Redesigning an antibody Fv against a PqqD family protein

The surface in question was a largely greasy face of the target, built from strands and part of a helix, with a few charged residues around it. The target was a PqqD family protein, and the chain shown may be only one domain of it.

Target sequence: MLAMKIEISDEVLFQEVSGETVLLDLASEQYFGLDAVGTRVWQLLGAGASAEAVVETLLEEYEVEREQLAADIDELLGRLAEAGLIRIVDEAGD

The binder was an antibody Fv, with heavy chain HC and light chain LC.

Starting binder sequence: VH: EVQLVESGGGLVQPGGSLRLSCAASGFEIGPYITHWVRQAPGKGLEWVASIISELGYASYADSVKGRFTISADTSKNTAYLQMNSLRAEDTAVYYCARSLFAEPRLEFPSTPPYWGQGTLVTVSS VL: DIQMTQSPSSLSASVGDRVTITCRASQSIGSQLAWYQQKPGKAPKLLIYSASNLESGVPSRFSGSRSGTDFTLTISSLQPEDFATYYCQQDYTVRYTFGQGTKVEIK

In silico complex, binder last:
Amino acid sequence: MLAMKIEISDEVLFQEVSGETVLLDLASEQYFGLDAVGTRVWQLLGAGASAEAVVETLLEEYEVEREQLAADIDELLGRLAEAGLIRIVDEAGD
Amino acid sequence: EVQLVESGGGLVQPGGSLRLSCAASGFEIGPYITHWVRQAPGKGLEWVASIISELGYASYADSVKGRFTISADTSKNTAYLQMNSLRAEDTAVYYCARSLFAEPRLEFPSTPPYWGQGTLVTVSS
Amino acid sequence: DIQMTQSPSSLSASVGDRVTITCRASQSIGSQLAWYQQKPGKAPKLLIYSASNLESGVPSRFSGSRSGTDFTLTISSLQPEDFATYYCQQDYTVRYTFGQGTKVEIK
Repeated sequence: MLAMKIEISDEVLFQEVSGETVLLDLASEQYFGLDAVGTRVWQLLGAGASAEAVVETLLEEYEVEREQLAADIDELLGRLAEAGLIRIVDEAGD
Repeated sequence: EVQLVESGGGLVQPGGSLRLSCAASGFEIGPYITHWVRQAPGKGLEWVASIISELGYASYADSVKGRFTISADTSKNTAYLQMNSLRAEDTAVYYCARSLFAEPRLEFPSTPPYWGQGTLVTVSS
Repeated sequence: DIQMTQSPSSLSASVGDRVTITCRASQSIGSQLAWYQQKPGKAPKLLIYSASNLESGVPSRFSGSRSGTDFTLTISSLQPEDFATYYCQQDYTVRYTFGQGTKVEIK
């Protein structure tokens, strides 16, 4: 099973403000926000964490069931990718 | 109480310059998108420029690009519109408006509920 | 830029009428559309954000809906204070664009 790699777009401006994050995609000029949990995810992705590492880290930091957290993170990553803020990269294998 | 107050409008000759100010009060600390929107007499609303204060990112309508500059001084909670090389078609009431950073996650409402009363700019010989 | 095509440009109606105003985006903008009311000499007033959410203090006779890139503002029973000009506006990007406006006049 290949681990998913996540690349943050190099065309995104962002700033953390009061524990939340504002983002601007320079290519589309779309503006986004992340709440406290989403900000933590963004920080971990910026540090090079895989999707699995994000889930493991947040399980240590929050009182939440693993399956619920994994589903929430998967949804958030999907939305970030759809918005062009990240790119989810799978290693190819046969 | 949340307020936006525009100032700096007036009568100017073609080719002249004006600087508009948008002073804000009553806003919580946080990122803003500040917009300038103008309305020529008897006409509709036209977006002019935006600035995201915390990112220092500015964008302009094609009709004013290269002639107008939007800026912000966060320490004074004030945004500015420097208008150079003014033309008769720039005659309008100029409104400032602000969008506040708000929840929810990844859906940031950028719709500006807060508008100033406007300042009139007249460009005439 | 994202163009917003608003129709009609004007309409005449009586108190109590149902009024419908439409706005079409030149591309997908999701639900990132707002409706404003403007009376002469006043700044625009936000009515609807995110296509269908009423701004605080806006009467429930106002509603908004979306079908793809087509957006509708409806006033279910027009009141005397509703005679004004209405604008749609996309906030999908920081480069706002407005519809041309719809003037609602007394018949």

All structures and all binding outcomes here were computed by a prediction model; none was measured at the bench. Residues were counted sequentially along each chain, and any residue named without HC or LC belongs to the target.

At the start, HC Leu55 sat on Leu13, Phe14 and Gln15, while HC Leu106 covered Phe32, Leu34, Arg79 and Leu80. HC Tyr57 and several LC residues gathered around Glu29. Each step below mutated the parent sequence, meaning the best design so far. Mutations were carried forward only when the set was predicted to improve binding.

Step 1. Three mutations came together: glutamate in place of HC Leu55, valine in place of HC Pro104, and asparagine in place of LC Tyr92. HC Leu55 had packed against Leu13, Phe14 and Gln15, HC Pro104 had lightly touched Gly33, and LC Tyr92 had packed on Gln30 and hydrogen-bonded to it. The set was predicted to bind worse, so the parent sequence stood. The model gave no reliable placement for the new side chains. A charged glutamate was probably a poor match for the hydrophobic Leu13 and Phe14.

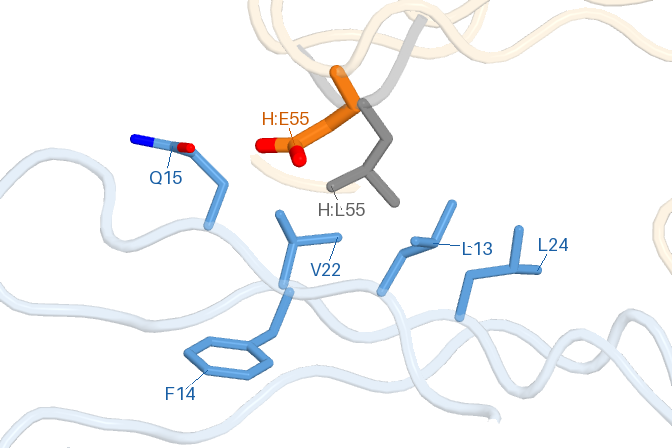
Glutamate in place of HC Leu55, laid onto the earlier design's pose, near Leu13, Phe14 and Gln15; the old side chain is gray, the new one orange and the target blue. These views use one predicted model apiece and draw its polar contacts as dashes; the text follows the consensus of the predictions, so the two can differ.

Step 2. Here isoleucine stood in place of HC Leu55 and aspartate in place of HC Leu106. The old HC Leu106 had packed on Phe32, Leu34, Arg79 and Leu80, and its backbone had hydrogen-bonded with that of Gly33; HC Leu55 had its contacts from step 1. This pair was predicted to impair binding by a large margin and was dropped. No trustworthy new contacts could be read. The likelier culprit was perhaps the aspartate, whose charge suited neither Phe32 nor the leucines, but the pair was never separated.

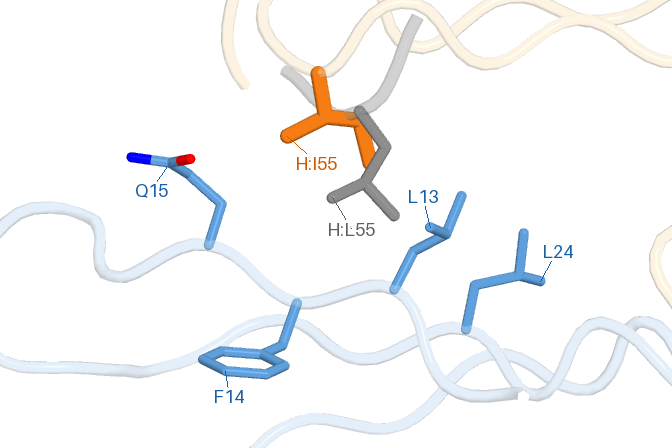
Isoleucine in place of HC Leu55, laid onto the earlier design's pose, with Leu13, Phe14, Gln15 and Leu24.

Step 3. Serine went in place of HC Tyr57, and lysine in place of LC Arg95. HC Tyr57 had lain across Leu13, Leu24, Leu26 and Glu29, with a hydrogen bond to Glu29. LC Arg95 had formed a salt bridge with the same glutamate. The double mutant was predicted to bind worse, and the parent sequence was kept. Its pose was too uncertain to describe. Serine is much smaller than tyrosine and not aromatic, so it probably covered less of the leucine patch.

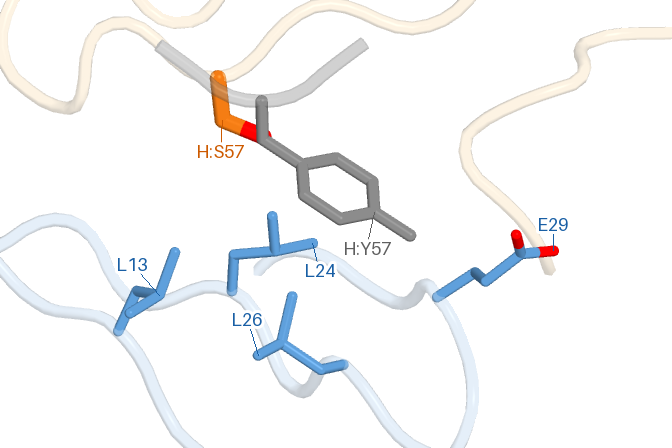
Serine in place of HC Tyr57, with Leu13, Leu24, Leu26 and Glu29.

Step 4. Three mutations were combined: tyrosine in place of HC Ser59, leucine in place of HC Phe108, and histidine in place of LC Arg95. HC Ser59 had hydrogen-bonded to Glu29, HC Phe108 had packed on Tyr31 and Phe32, and LC Arg95 had paired with Glu29. Predicted binding was essentially unchanged, so none was carried forward. HC Tyr59 now packed on Leu24 and Glu29, HC Leu108 rested on Gly33, and LC His95 hydrogen-bonded to Glu29. HC Tyr57 lost its hydrogen bond to Glu29, while the LC Tyr92 backbone gained one to Gln30. Gains and losses may simply have offset each other.

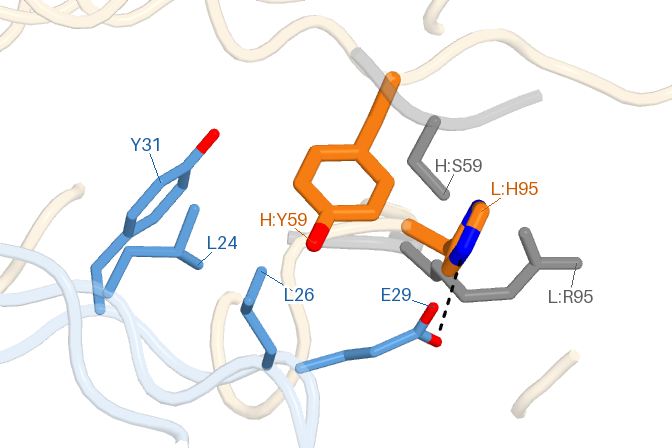
Tyrosine in place of HC Ser59 and histidine in place of LC Arg95, around Leu24, Leu26, Glu29 and Tyr31.

Step 5. Next came asparagine in place of HC Leu55 and tyrosine in place of LC Val94. The leucine had held its place on Leu13, Phe14 and Gln15; the valine had joined its backbone to that of Glu29 by hydrogen bonding. The model expected much weaker binding, and the parent sequence was retained. Contacts for the variant could not be trusted. Polar asparagine was probably ill-suited to the hydrophobic spot that leucine had filled.

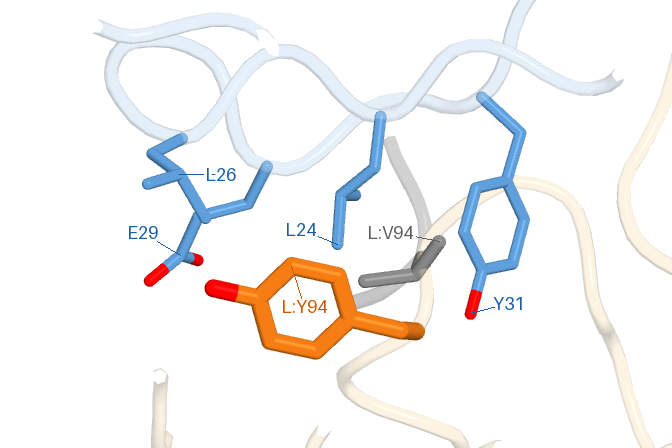
Tyrosine in place of LC Val94, with Leu24, Leu26, Glu29 and Tyr31.

Step 6. Valine was placed in place of HC Leu106 and proline in place of LC Thr93. HC Leu106 still had the contacts given in step 2, and LC Thr93 had packed on Glu29. Together the two were predicted to bind far worse, and neither was kept. The interface was not resolved with confidence. Valine is smaller than leucine, so it may have filled the space beside Phe32, Leu34 and Leu80 less well, though the proline could also have contributed.

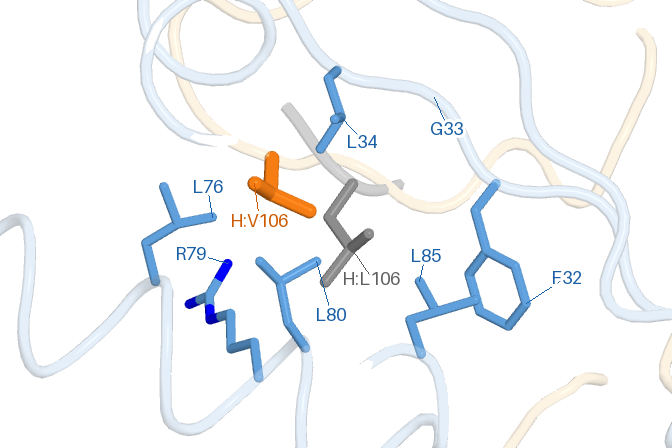
Valine in place of HC Leu106, near Phe32, Gly33, Leu34, Arg79 and Leu80.

Step 7. Threonine was tried in place of HC Ile33 with valine in place of HC Ile52. Both isoleucines had packed on Tyr31, and HC Ile52 had also reached Leu24. This combination was predicted to impair binding strongly, leaving the parent sequence as it was. The new side chains had no dependable positions. Threonine is more polar than isoleucine, which probably weakened the hydrophobic cover over Tyr31.

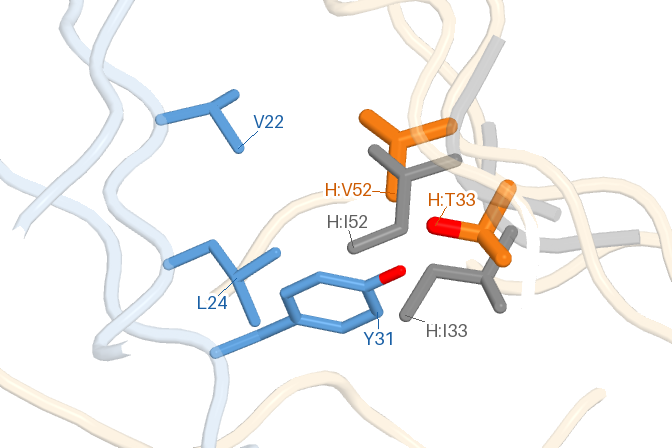
Threonine in place of HC Ile33 and valine in place of HC Ile52, with Val22, Leu24 and Tyr31.

Step 8. Two acids were introduced: aspartate in place of HC Tyr57 and glutamate in place of LC Arg95. Both old residues had contacted Glu29, the tyrosine through packing and a hydrogen bond, the arginine through packing and a salt bridge. A large loss of binding was predicted, and the pair was set aside. The contacts were again unclear. Two new negative charges close to the negative Glu29 would be expected to repel it.

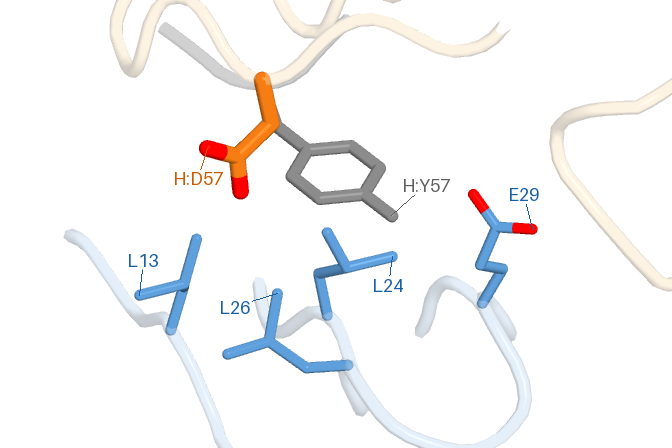
Aspartate in place of HC Tyr57, laid onto the earlier design's pose, with Leu13, Leu24, Leu26 and Glu29.

Step 9. This set held leucine in place of HC Pro31, serine in place of LC Asn53, and alanine in place of LC Val94. HC Pro31 had packed on Val17 and Val22, LC Asn53 had made no steady contact, and LC Val94 had its backbone pairing with Glu29. The triple mutant was predicted to bind worse and did not replace the parent sequence. With no confident view of the new interface, the contacts offered no explanation.

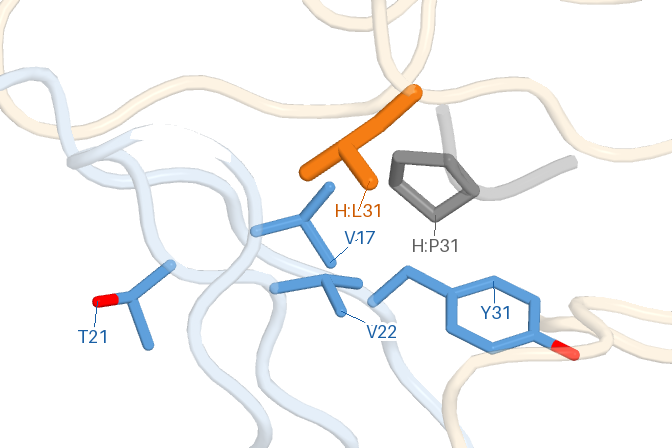
Leucine in place of HC Pro31, with Val17, Thr21, Val22 and Tyr31.

Step 10. Asparagine took the place of HC Ser59, and leucine that of LC Val94. Each original residue had been hydrogen-bonded to Glu29, the valine by its backbone. The pair was predicted to impair binding, so the parent sequence remained unchanged. The model could not settle the new contacts, and the cause stayed open.

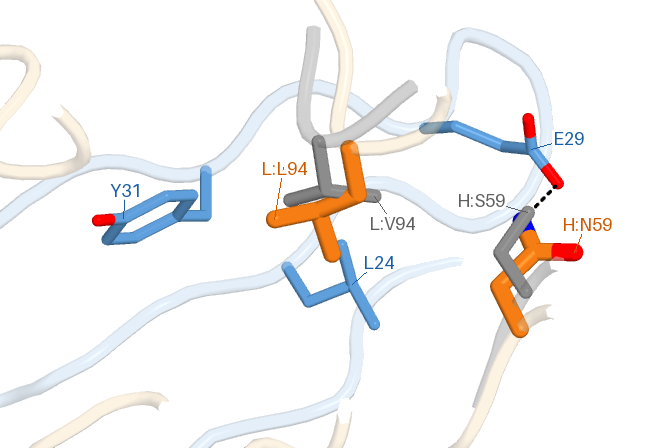
Asparagine in place of HC Ser59 and leucine in place of LC Val94, with Leu24, Glu29 and Tyr31.

Step 11. Aspartate was put in place of HC Arg105 and glutamine in place of HC Glu107. HC Arg105 had made a salt bridge with Asp35, and HC Glu107 had lightly touched Gly33 and Arg79. The pair was predicted to improve binding, and both mutations entered the parent sequence. HC Asp105 made only slight contact with Phe32, Gly33 and Leu34, and HC Gln107 made no steady contact. A salt bridge had been given up, so the listed contacts did not explain the gain.

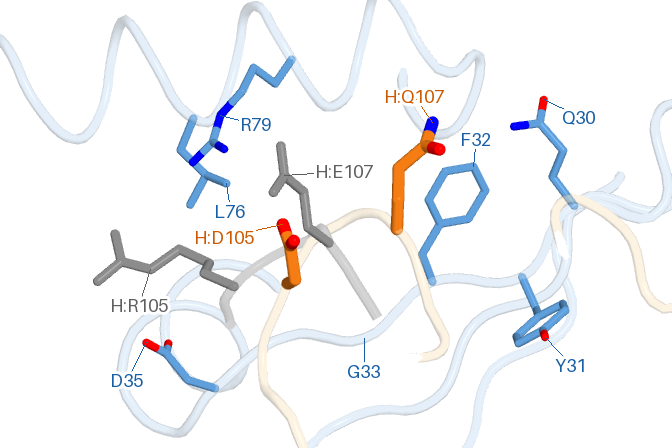
Aspartate in place of HC Arg105 and glutamine in place of HC Glu107, near Phe32, Gly33, Asp35 and Arg79.

Step 12. Serine was introduced in place of HC Ile52 and histidine in place of HC Tyr57. In the new parent, HC Ile52 lightly touched Leu24 and Tyr31, while HC Tyr57 kept its packing on the leucines and its bond to Glu29. The double mutant was predicted to bind worse and was not kept. HC Ser52 only grazed Tyr31, and HC His57 held Leu13 and Leu24 but lost Leu26 and Glu29. HC Leu55 gained Tyr31, yet HC Ser59 lost its hydrogen bond to Glu29. Smaller, more polar side chains probably gave poorer hydrophobic cover.

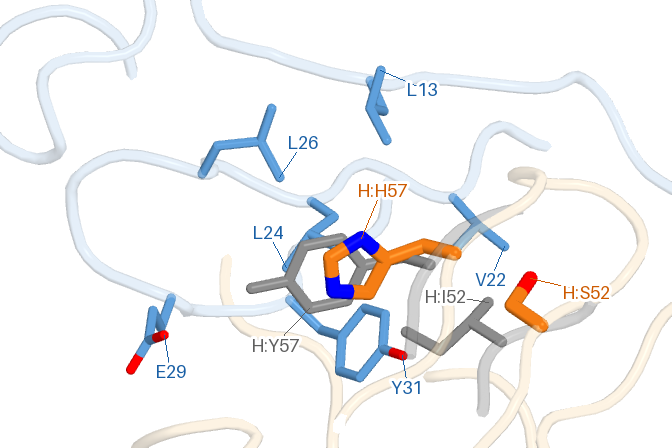
Serine in place of HC Ile52 and histidine in place of HC Tyr57, with Leu13, Leu24, Leu26, Glu29 and Tyr31.

Step 13. On the light chain, aspartate replaced LC Tyr92 and isoleucine replaced LC Arg95. The tyrosine had packed on Gln30 and hydrogen-bonded to it; the arginine had packed on Glu29. Binding was predicted to be impaired, and the parent sequence held. LC Asp92 kept the hydrogen bond but lost the packing, and LC Ile95 had no steady contact. HC Pro31, HC Glu54 and HC Tyr57 each lost a contact as well. Isoleucine carries no charge to complement Glu29, which may have contributed.

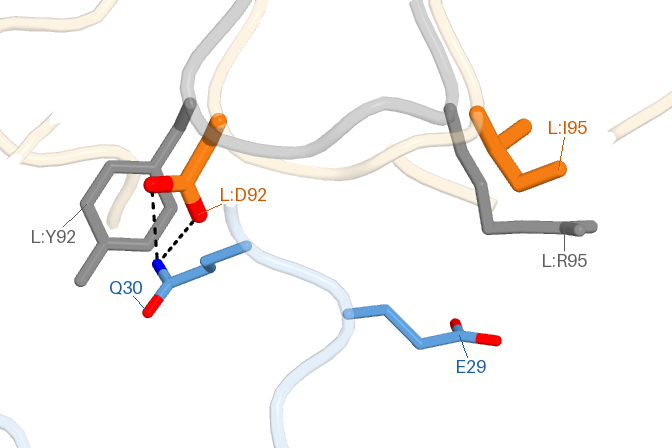
Aspartate in place of LC Tyr92 and isoleucine in place of LC Arg95, with Glu29 and Gln30.

Step 14. Phenylalanine in place of HC Pro31 was combined with leucine in place of HC Ile52 and aspartate in place of LC Tyr92. The proline had packed on Val17 and Val22, the isoleucine had lightly touched Leu24 and Tyr31, and the tyrosine had engaged Gln30. The set was predicted to bind far worse, and all three mutations were discarded. No firm contacts emerged, so the damage could not be assigned to any one of them.

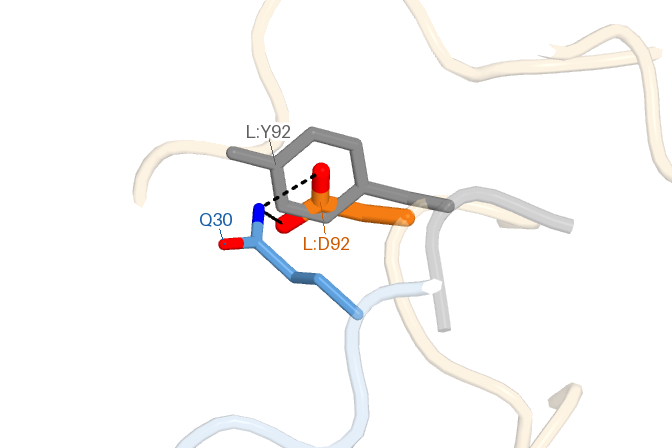
Aspartate in place of LC Tyr92, with Gln30.

Step 15. Asparagine was tested in place of HC Gly30, and lysine in place of HC Pro104. The glycine had lightly touched Val17, and the proline had just reached Asp35. The pair was predicted to bind better, and both joined the parent sequence. HC Lys104 now packed on Asp35, whereas HC Asn30 had no steady contact. A positive lysine beside a negative aspartate is a favorable match in charge, which may account for part of the gain.

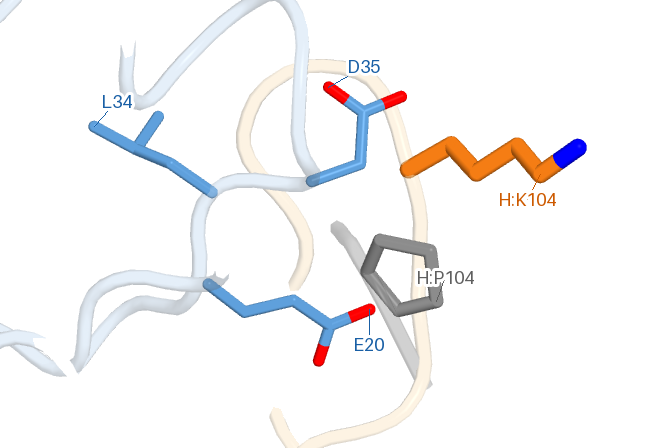
Lysine in place of HC Pro104, with Glu20, Leu34 and Asp35.

Step 16. The mutations were alanine in place of HC Ile29, phenylalanine in place of HC Pro31, and threonine in place of LC Val94. HC Ile29 had lightly touched Ser18, HC Pro31 had packed on Val17 and Val22, and LC Val94 had packed on Glu29 and Tyr31 besides its backbone pairing with Glu29. The set was predicted to improve binding, and all three were carried forward. HC Phe31 now covered Val17, Glu20, Thr21, Val22 and Gly33; LC Thr94 kept every contact of the valine; HC Ala29 had none. HC Asn30 gained a hydrogen bond to Glu20, although HC Tyr57 let go of Leu13 and Glu29. The larger, aromatic phenylalanine probably helped by covering more surface.

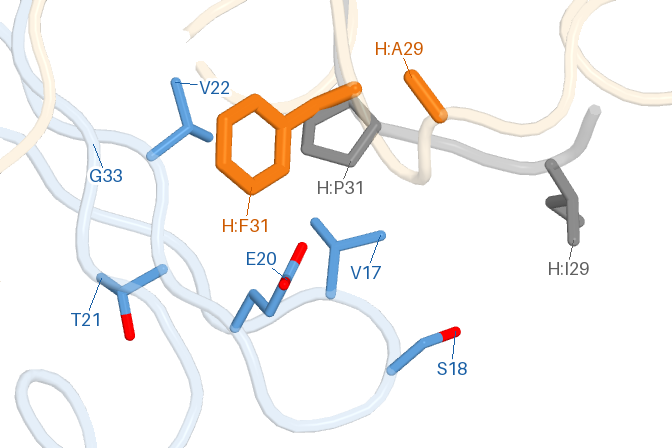
Alanine in place of HC Ile29 and phenylalanine in place of HC Pro31, with Val17, Ser18, Glu20, Thr21, Val22 and Gly33.

Step 17. Aspartate was placed in place of HC Glu54 and threonine in place of HC Ala58. The glutamate had packed on Gln15 and Val17; the alanine had no steady contact. Much worse binding was predicted, and the parent sequence stayed. HC Asp54 kept Gln15 but lost Val17, and HC Thr58 still touched nothing steadily. HC Asn30 lost its hydrogen bond to Glu20, and HC Leu55 lost Val22 and Leu23. Aspartate is shorter than glutamate, which may explain the lost Val17 contact, though hardly the whole drop.

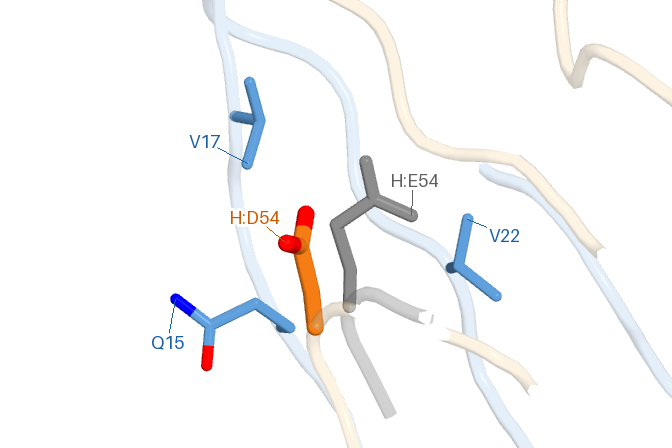
Aspartate in place of HC Glu54, with Gln15, Val17 and Val22.

The overall best was therefore the parent sequence set in step 16. It was predicted to bind far better than the start, with moderate confidence in its interface.

Final binder sequence: VH: EVQLVESGGGLVQPGGSLRLSCAASGFEANFYITHWVRQAPGKGLEWVASIISELGYASYADSVKGRFTISADTSKNTAYLQMNSLRAEDTAVYYCARSLFAEKDLQFPSTPPYWGQGTLVTVSS VL: DIQMTQSPSSLSASVGDRVTITCRASQSIGSQLAWYQQKPGKAPKLLIYSASNLESGVPSRFSGSRSGTDFTLTISSLQPEDFATYYCQQDYTTRYTFGQGTKVEIK

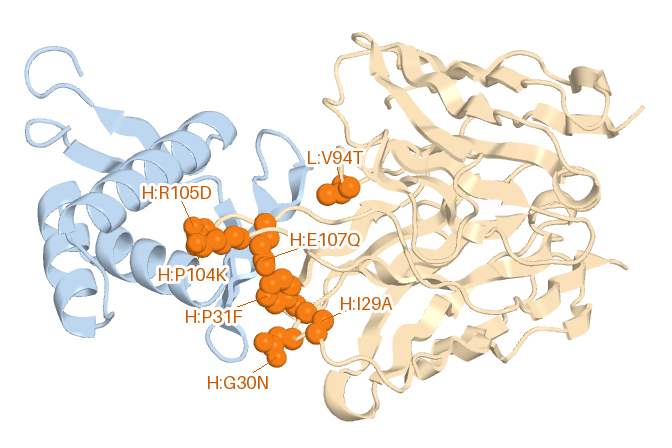
The whole final complex, with the target pale blue, the binder pale orange, and the side chains that differ from the start as orange spheres.

What did this target want from a binder? The predictions favored a hydrophobic core on the heavy chain. HC Leu55 packed among Leu13, Phe14, Val22, Leu23, Leu24 and Tyr31, and sets replacing it with glutamate, isoleucine or asparagine all fell behind. HC Leu106 did the same job at Phe32, Leu34 and Leu80, where sets with aspartate or valine fared far worse. HC Ile33 and HC Ile52 were best left as isoleucines over Tyr31, and HC Tyr57 as a tyrosine over Leu24 and Leu26. Since these changes always came with partners, the evidence for each position was suggestive, not isolated.

At HC position 31, a broad aromatic side chain was favored over Val17 and Val22, with a caution: phenylalanine appeared in both a much worse set and an improved one. HC Glu54 also seemed worth keeping at its full length.

Charge mattered at the edges. Near Glu29, the predictions favored keeping LC Arg95; histidine was tolerated within one set, while the set that put acids at both LC position 95 and HC position 57 did badly. LC Tyr92 was best kept against Gln30. LC position 94 met Glu29 through its backbone, and threonine suited it within an improved set. Near Asp35, HC Lys104 made sense by charge, but HC Asp105 did not: it sat close to a like charge, even as its backbone hydrogen-bonded there. Its benefit, shared with HC Gln107, remained unexplained.

In short, the predictions favored large hydrophobic side chains over the strands and helix, and positive or neutral ones beside Glu29. They warned against polar or shortened replacements in the core, and against adding acids around Glu29.